# A nanobody against a bacterial peptidase

The site on this bacterial peptidase poses a problem of mixed chemistry. Its helices display aromatic rings close to acidic side chains, so a binder that covers the rings must also accommodate charged groups that are costly to strip of water. All structures and binding effects described here come from computation, and none has been measured in a laboratory.

Target sequence, possibly one domain of the peptidase: MIKSFAHKGLENYFYTGIKKGIQAKHAQKLADILDRLEASGDVRDMKYPGSDLHQLRGKMKGKWAVKISGNWRIVFNFKEGDAYDVDYVDYH

Starting nanobody: EVQLVESGGGLVQPGRSLTLSCAASGFTIIGYRMGWYRQAPGKQRELVAAIYTENTYYADSVKGRFTISRDNAKNSIYLQMNSLRPEDTALYYCAAFHFRTGEQYWGQGTQVTVSS

The nanobody's binding loops, CDR1, CDR2 and CDR3, face the target's N-terminus, its aromatic stretch from Glu11 to Gly17, and a helical surface bearing Asp32, Asp35 and Glu38. Each variant is made from the best design so far, the incumbent, and compared with it.

## The N-terminal edge and the surface between the helices

Glu54Ser shortens and neutralizes a CDR2 side chain that only grazes the target's Met1. The variant ranks about the same, and the incumbent stays. Serine makes equally faint contact, which suggests that the carboxylate contributes little.

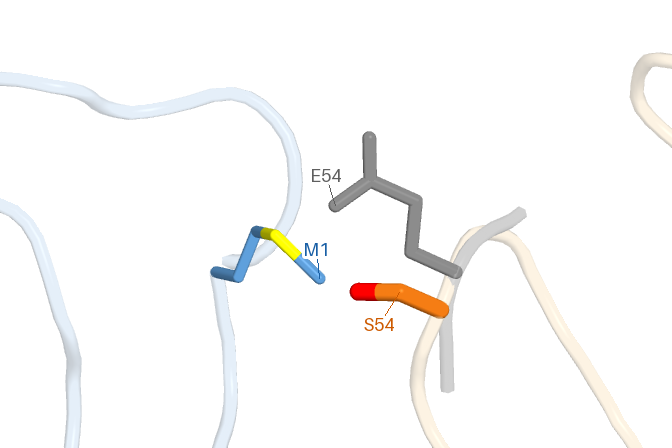
Glu54Ser beside target Met1, with the old side chain in gray, the new one in orange and the target in blue. In every panel, a dashed line is a polar contact in that particular model; a bond that most other predictions lack is treated as absent in the text.

In CDR3, Phe99Leu replaces a ring that lies against the target's Tyr13, Phe14, Ala31, Leu34 and Asp35. The mutation is predicted to boost binding and is carried forward. Leucine touches only Tyr13 and Ala31, so added contact cannot explain the gain. An aliphatic chain may simply fit between the helices more easily than a rigid ring.

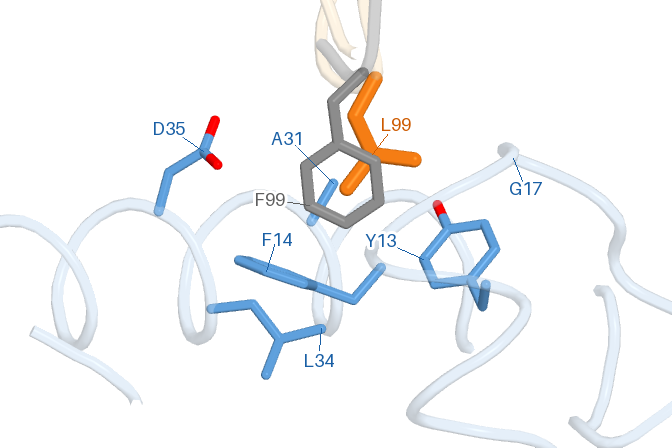
Phe99Leu among target Tyr13, Phe14, Gly17, Ala31, Leu34 and Asp35.

Glu54Lys reverses the charge of the CDR2 glutamate, which now rests against target Met1. Predicted binding is essentially unchanged, and the mutation is set aside. Lysine rests on Met1 too, so this position appears indifferent to charge.

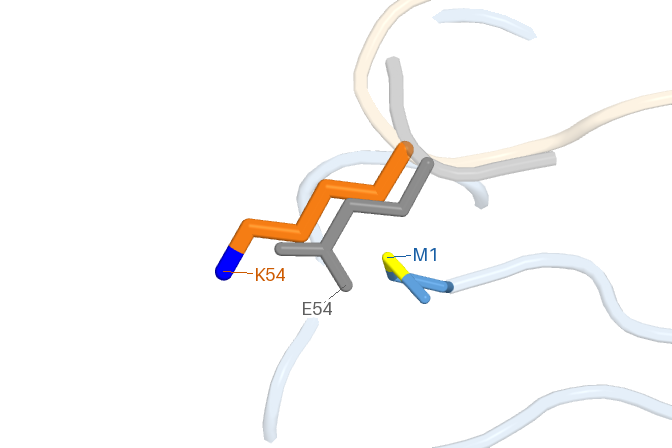
Glu54Lys next to target Met1.

## Around the target's aromatic stretch

The next variant combines Arg33Leu in CDR1 with Ala50Thr and Thr56Tyr in CDR2. Arg33 hydrogen-bonds to the backbone of target Phe14, lies against Phe14 and Tyr15, and forms a salt bridge with Asp35. Ala50 sits on that same Tyr15, which Thr56 just brushes. The variant ranks far lower and is dropped. The model cannot place it reliably on the target; losing arginine's polar bonds is a plausible cause, but the mutations cannot be separated here.

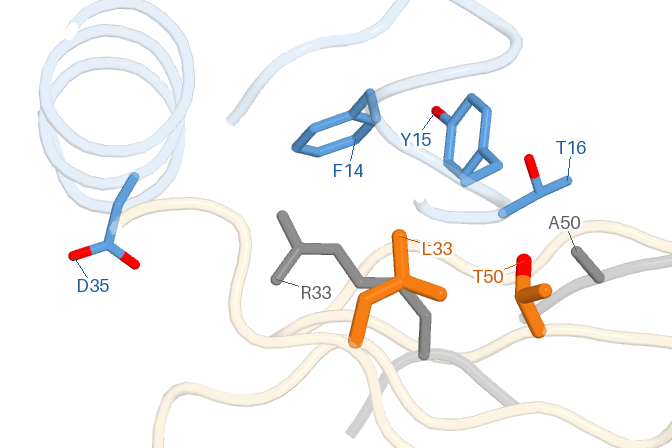
Arg33Leu and Ala50Thr with target Phe14, Tyr15, Thr16 and Asp35.

Arg33Tyr alone exchanges that arginine, with its links to target Phe14, Tyr15 and Asp35, for an aromatic residue. By the model, this nanobody is much less likely to bind, so arginine stays. No dependable complex emerges, suggesting that a neutral phenol cannot stand in for the charged, hydrogen-bonding guanidinium group.

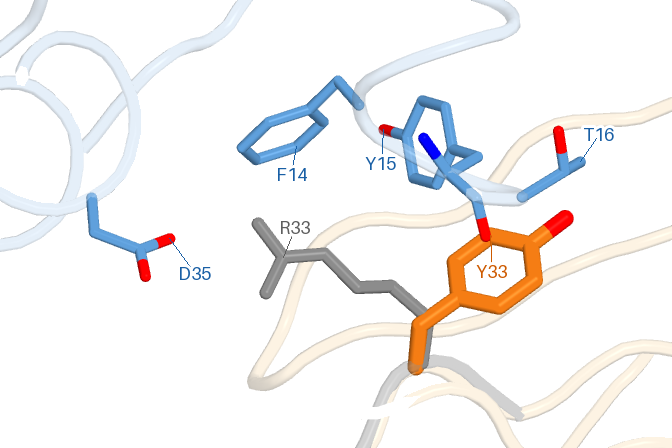
Arg33Tyr, overlaid on the incumbent's pose, with target Phe14, Tyr15, Thr16 and Asp35.

Glu54Gly, Asn55Ser and Tyr57Lys alter CDR2 together. Glu54 touches target Met1, Asn55 hydrogen-bonds to the target's Ile2 backbone and Glu38, and Tyr57 lies against target Glu11 and Tyr15. This variant comes out far ahead in the prediction and becomes the incumbent.

Lys57 keeps the tyrosine's partners and adds a salt bridge to Glu11, as suits a hydrocarbon stem with a positive tip. Ser55 retains asparagine's hydrogen bonds and also meets Tyr15, while Gly54 only skims the target. Elsewhere, binder Tyr52 gains contact with target Asp35 and the Thr56 backbone bonds to Tyr15, although binder Tyr37 and Arg100 lose their packing against Thr16 and Asp35, respectively. The new charge pair and a better-seated loop may both contribute.

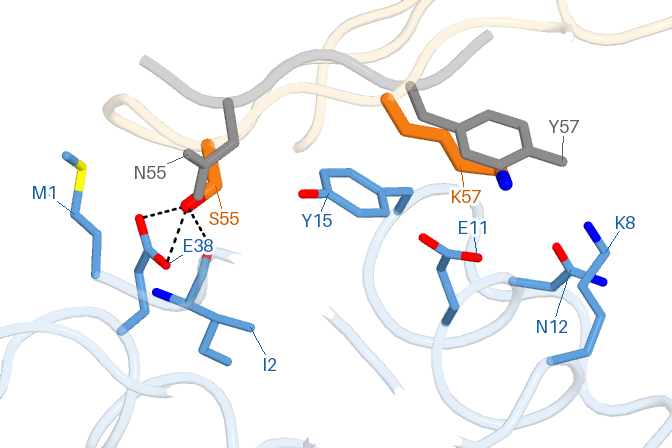
Asn55Ser and Tyr57Lys with target Met1, Ile2, Lys8, Glu11, Asn12, Tyr15 and Glu38.

Thr56Tyr in CDR2 is paired with Phe97Val in CDR3. Thr56 bonds through its backbone to target Tyr15, and Phe97 covers target Thr16 and Gly17. Predicted binding is stronger, and both mutations are kept. Tyr56 preserves the backbone bond, and Val97 touches only Thr16. Binder Tyr37 returns to Thr16, and the Ser55 backbone gains a bond to target Glu38, perhaps because the smaller valine lets the surfaces settle together.

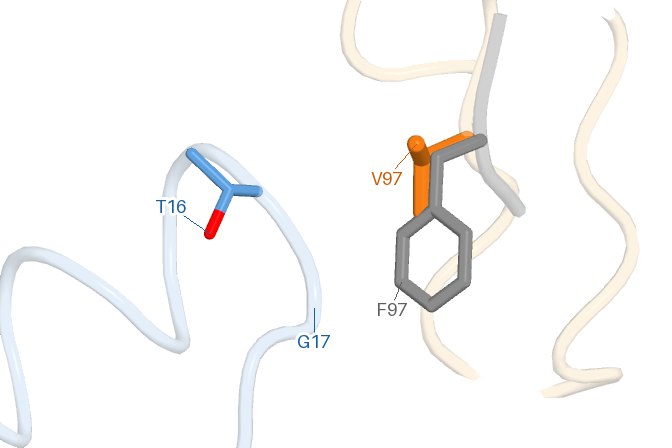
Phe97Val facing target Thr16 and Gly17.

Lys57Val puts a short, branched residue in place of the lysine that lies along target Tyr15 and pairs with Glu11. It is predicted to diminish binding sharply and is rejected. Its placement is uncertain, but valine has neither the reach nor the charge for the salt bridge, a likely reason for the loss.

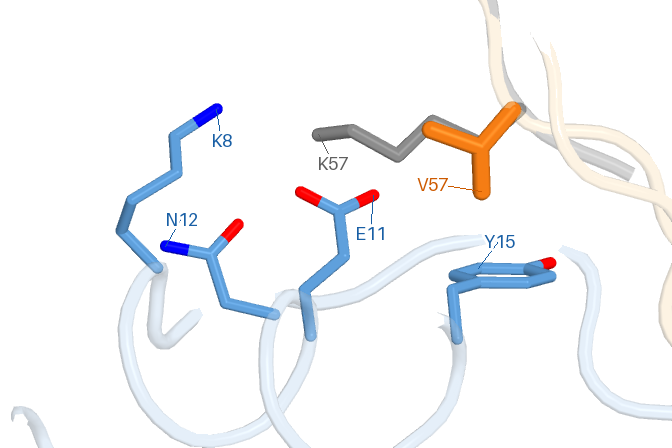
Lys57Val, overlaid on the incumbent's pose, with target Lys8, Glu11, Asn12 and Tyr15.

Tyr52Lys, Lys57Tyr and Arg100Tyr redistribute rings and charges. In CDR2, Tyr52 contacts target Phe14 and Glu38 and hydrogen-bonds to Asp35, while Lys57 pairs with Glu11. In CDR3, Arg100 pairs with target Asp32 and bonds through its backbone to Gln28. The variant falls far behind in the prediction and is discarded. It has no trustworthy pose, though removing the cations that face Glu11 and Asp32 could account for the decline.

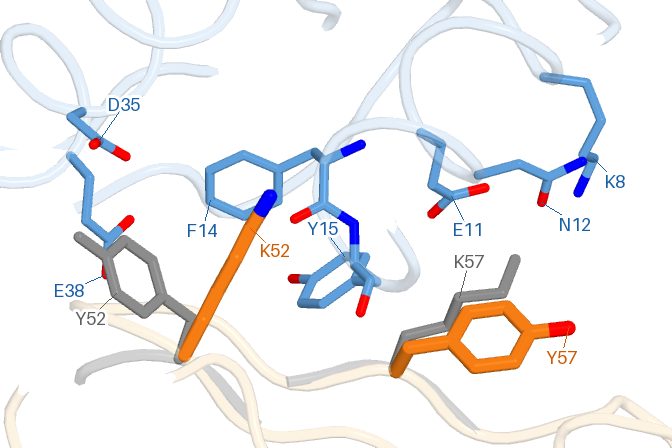
Tyr52Lys and Lys57Tyr, overlaid on the incumbent's pose, with target Lys8, Glu11, Asn12, Phe14, Tyr15, Asp35 and Glu38.

Tyr56Thr restores threonine where the binder's backbone bonds to target Tyr15. The ranking hardly moves, and the incumbent keeps tyrosine. That bond survives, although the one from the Ser55 backbone to target Glu38 disappears. The choice between these side chains seems unimportant, which points to Phe97Val as the source of the earlier pair's gain.

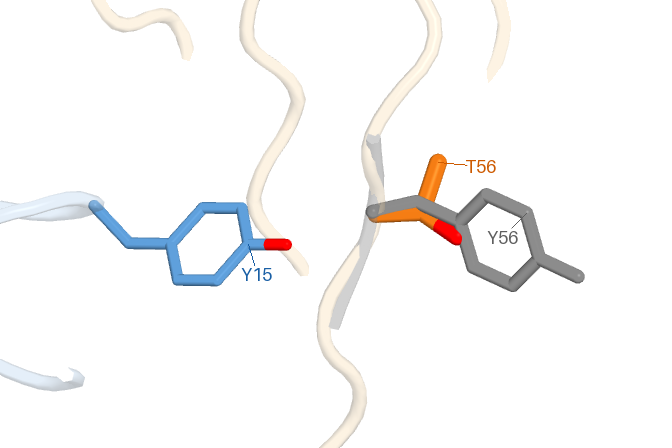
Tyr56Thr beside target Tyr15.

Arg33Lys conserves the charge of the CDR1 residue that links the target's Phe14 backbone and Asp35. Predicted binding is far weaker, and arginine is retained. The model finds no convincing arrangement for this variant. Charge alone appears insufficient, probably because lysine lacks arginine's reach and its flat array of hydrogen-bond donors.

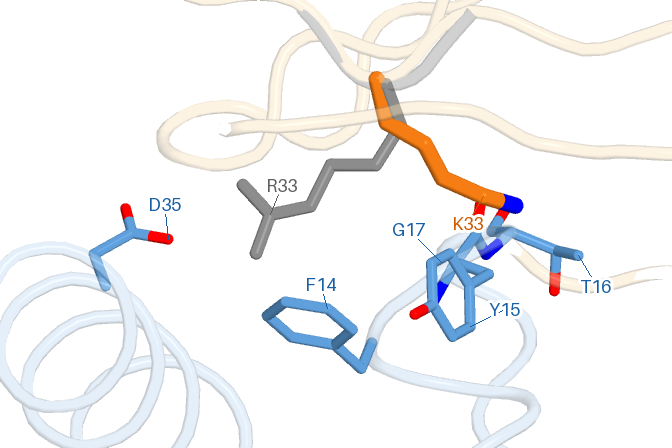
Arg33Lys, overlaid on the incumbent's pose, with target Phe14, Tyr15, Thr16, Gly17 and Asp35.

## Along the acidic helix and its neighbors

Leu99Met gives a longer, unbranched chain to the CDR3 position that touches target Tyr13 and Ala31. The variant ranks higher and takes over as incumbent. Methionine lies against Phe14 and Asp35 instead. Binder Arg33 gives up its Asp35 salt bridge, gaining a hydrogen bond to the target's Tyr13 backbone and contact with Thr16 and Gly17, while binder Tyr37 and Val97 leave Thr16. Methionine's flexibility may permit this rearrangement, which also suggests that Arg33 matters more for bonding to the backbone than for pairing charges.

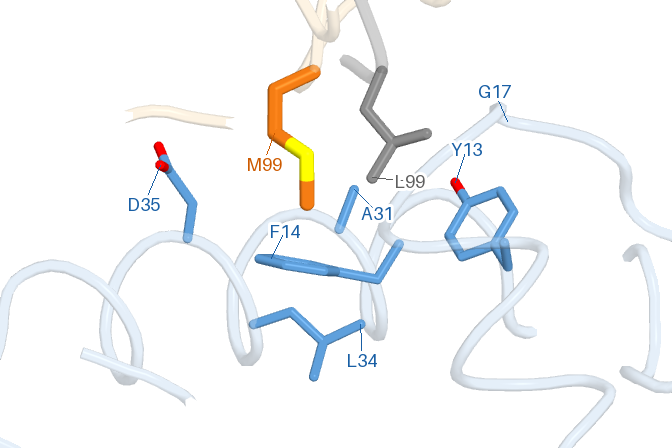
Leu99Met among target Tyr13, Phe14, Gly17, Ala31, Leu34 and Asp35.

Arg33Asn, Gly54Trp and Ser55Ile shorten a CDR1 side chain and add bulk to CDR2. Arg33 bonds to the target backbone at Tyr13 and Phe14, Gly54 skims Met1 and Glu38, and Ser55 bonds to Ile2 and Glu38. The model rates the combination far less likely to bind, and it is not adopted. Without a reliable structure, lost hydrogen bonds and crowding both remain possible causes.

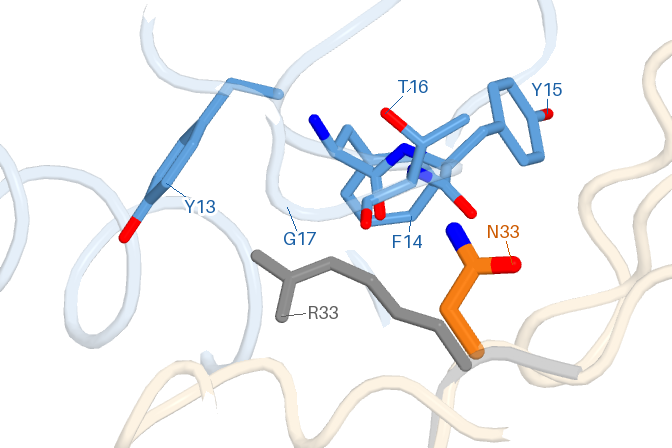
Arg33Asn, overlaid on the incumbent's pose, with target Tyr13 through Gly17.

Ser55Asn returns the starting residue to a position where serine bridges the target's Ile2 backbone and Glu38 while nestling against Phe14 and Tyr15. This variant ranks much lower, so serine stays. No binding mode is predicted with confidence. Because asparagine makes those same hydrogen bonds in an earlier design, the penalty probably depends on context: the remodeled loop may leave room only for the smaller residue.

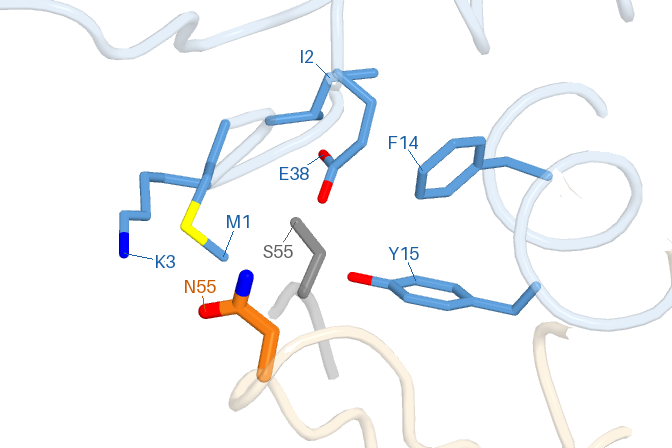
Ser55Asn with target Met1, Ile2, Lys3, Phe14, Tyr15 and Glu38.

Tyr52Val, Ser55Arg and Met99Gln all change residues that touch target Phe14. Tyr52 and Met99 also meet Asp35, and Ser55 bonds to Ile2 and Glu38. Together they are predicted to diminish binding greatly, and none is kept. The new contacts cannot be assigned, but thinner nonpolar cover over Phe14 or arginine's bulk could be responsible.

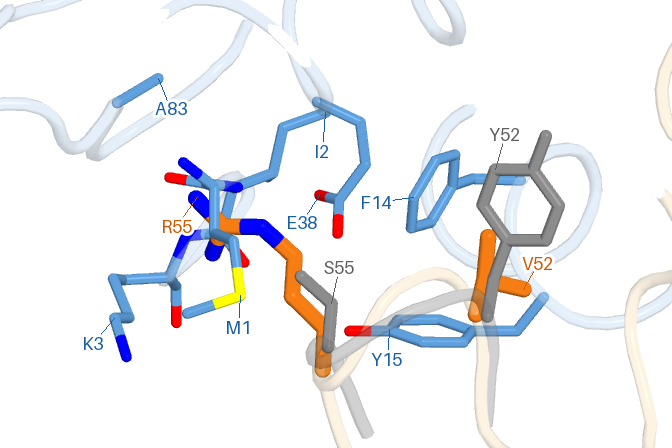
Ser55Arg and Tyr52Val, overlaid on the incumbent's pose, with target residues including Ile2, Phe14, Tyr15 and Glu38.

Tyr52Leu and Gly54Ser replace the ring that spans target Phe14, Asp35 and Glu38 and the glycine near Met1. The pair comes out far behind in the prediction, leaving the incumbent in place. Its docking is unresolved. Leucine cannot make tyrosine's hydrogen bond to Asp35 and is the likelier cause, since serine at position 54 is harmless in the starting design, although the present loop might need glycine.

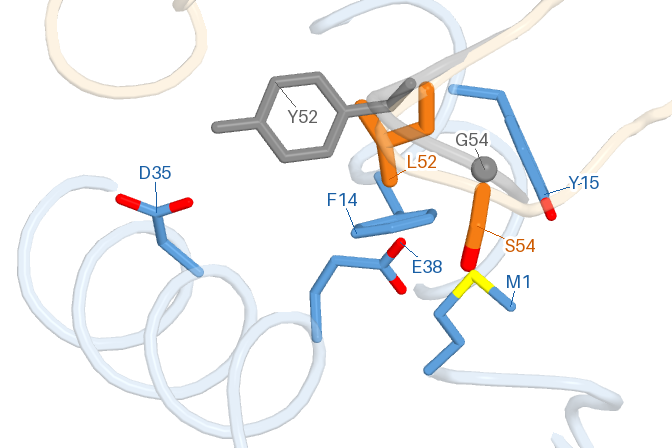
Tyr52Leu and Gly54Ser, overlaid on the incumbent's pose, with target Met1, Phe14, Tyr15, Asp35 and Glu38.

Ser55Glu and Arg100His change the serine bonded to target Ile2 and Glu38 and the arginine that now pairs with both Asp32 and Asp35. Predicted binding is much weaker, and the variant is dropped. Though no credible complex is available, electrostatics offers a reason: glutamate would bring negative charge toward Glu38, and a mostly neutral histidine would serve the aspartates poorly.

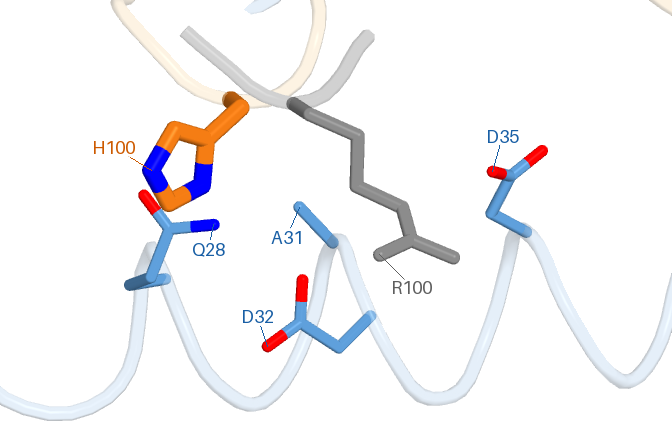
Arg100His, overlaid on the incumbent's pose, with target Gln28, Ala31, Asp32 and Asp35.

## The interface as a whole

The best design carries Glu54Gly, Asn55Ser, Thr56Tyr, Tyr57Lys, Phe97Val and Phe99Met. It ranks far higher than the start, and its interface is predicted with confidence.

Its sequence: EVQLVESGGGLVQPGRSLTLSCAASGFTIIGYRMGWYRQAPGKQRELVAAIYTGSYKYADSVKGRFTISRDNAKNSIYLQMNSLRPEDTALYYCAAVHMRTGEQYWGQGTQVTVSS

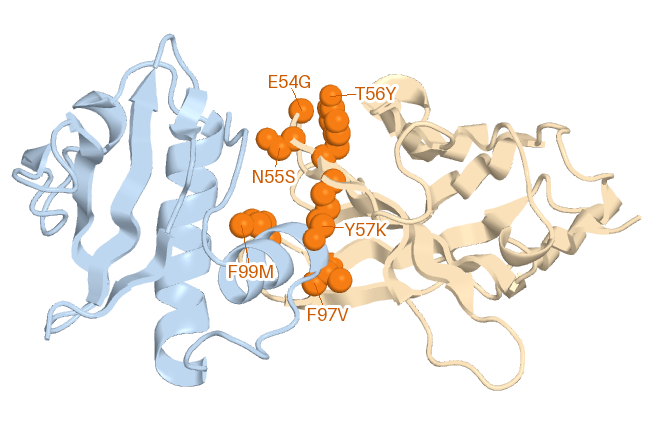
The final complex, with the target in pale blue, the binder in pale orange and side chains that differ from the start as orange spheres.

The predictions favor a binder that surrounds the target's Phe14 and Tyr15 while giving polar partners to the nearby backbone and acids. Single mutations make the clearest case for binder Arg33 against the backbone of the aromatic stretch, a small Ser55 between Ile2 and Glu38, and Lys57 beside Glu11. At binder position 99, flexible methionine is preferred to leucine, and leucine to phenylalanine.

Combined mutations give less direct support for Tyr52 and Arg100 along the acidic helix and for a compact Val97. Position 56 accepts threonine or tyrosine, and position 54 shows no charge preference in the early designs. The predictions disfavor replacing Arg33, even with lysine, enlarging Ser55 in the remodeled loop, and removing the binder's partners for the target's carboxylates.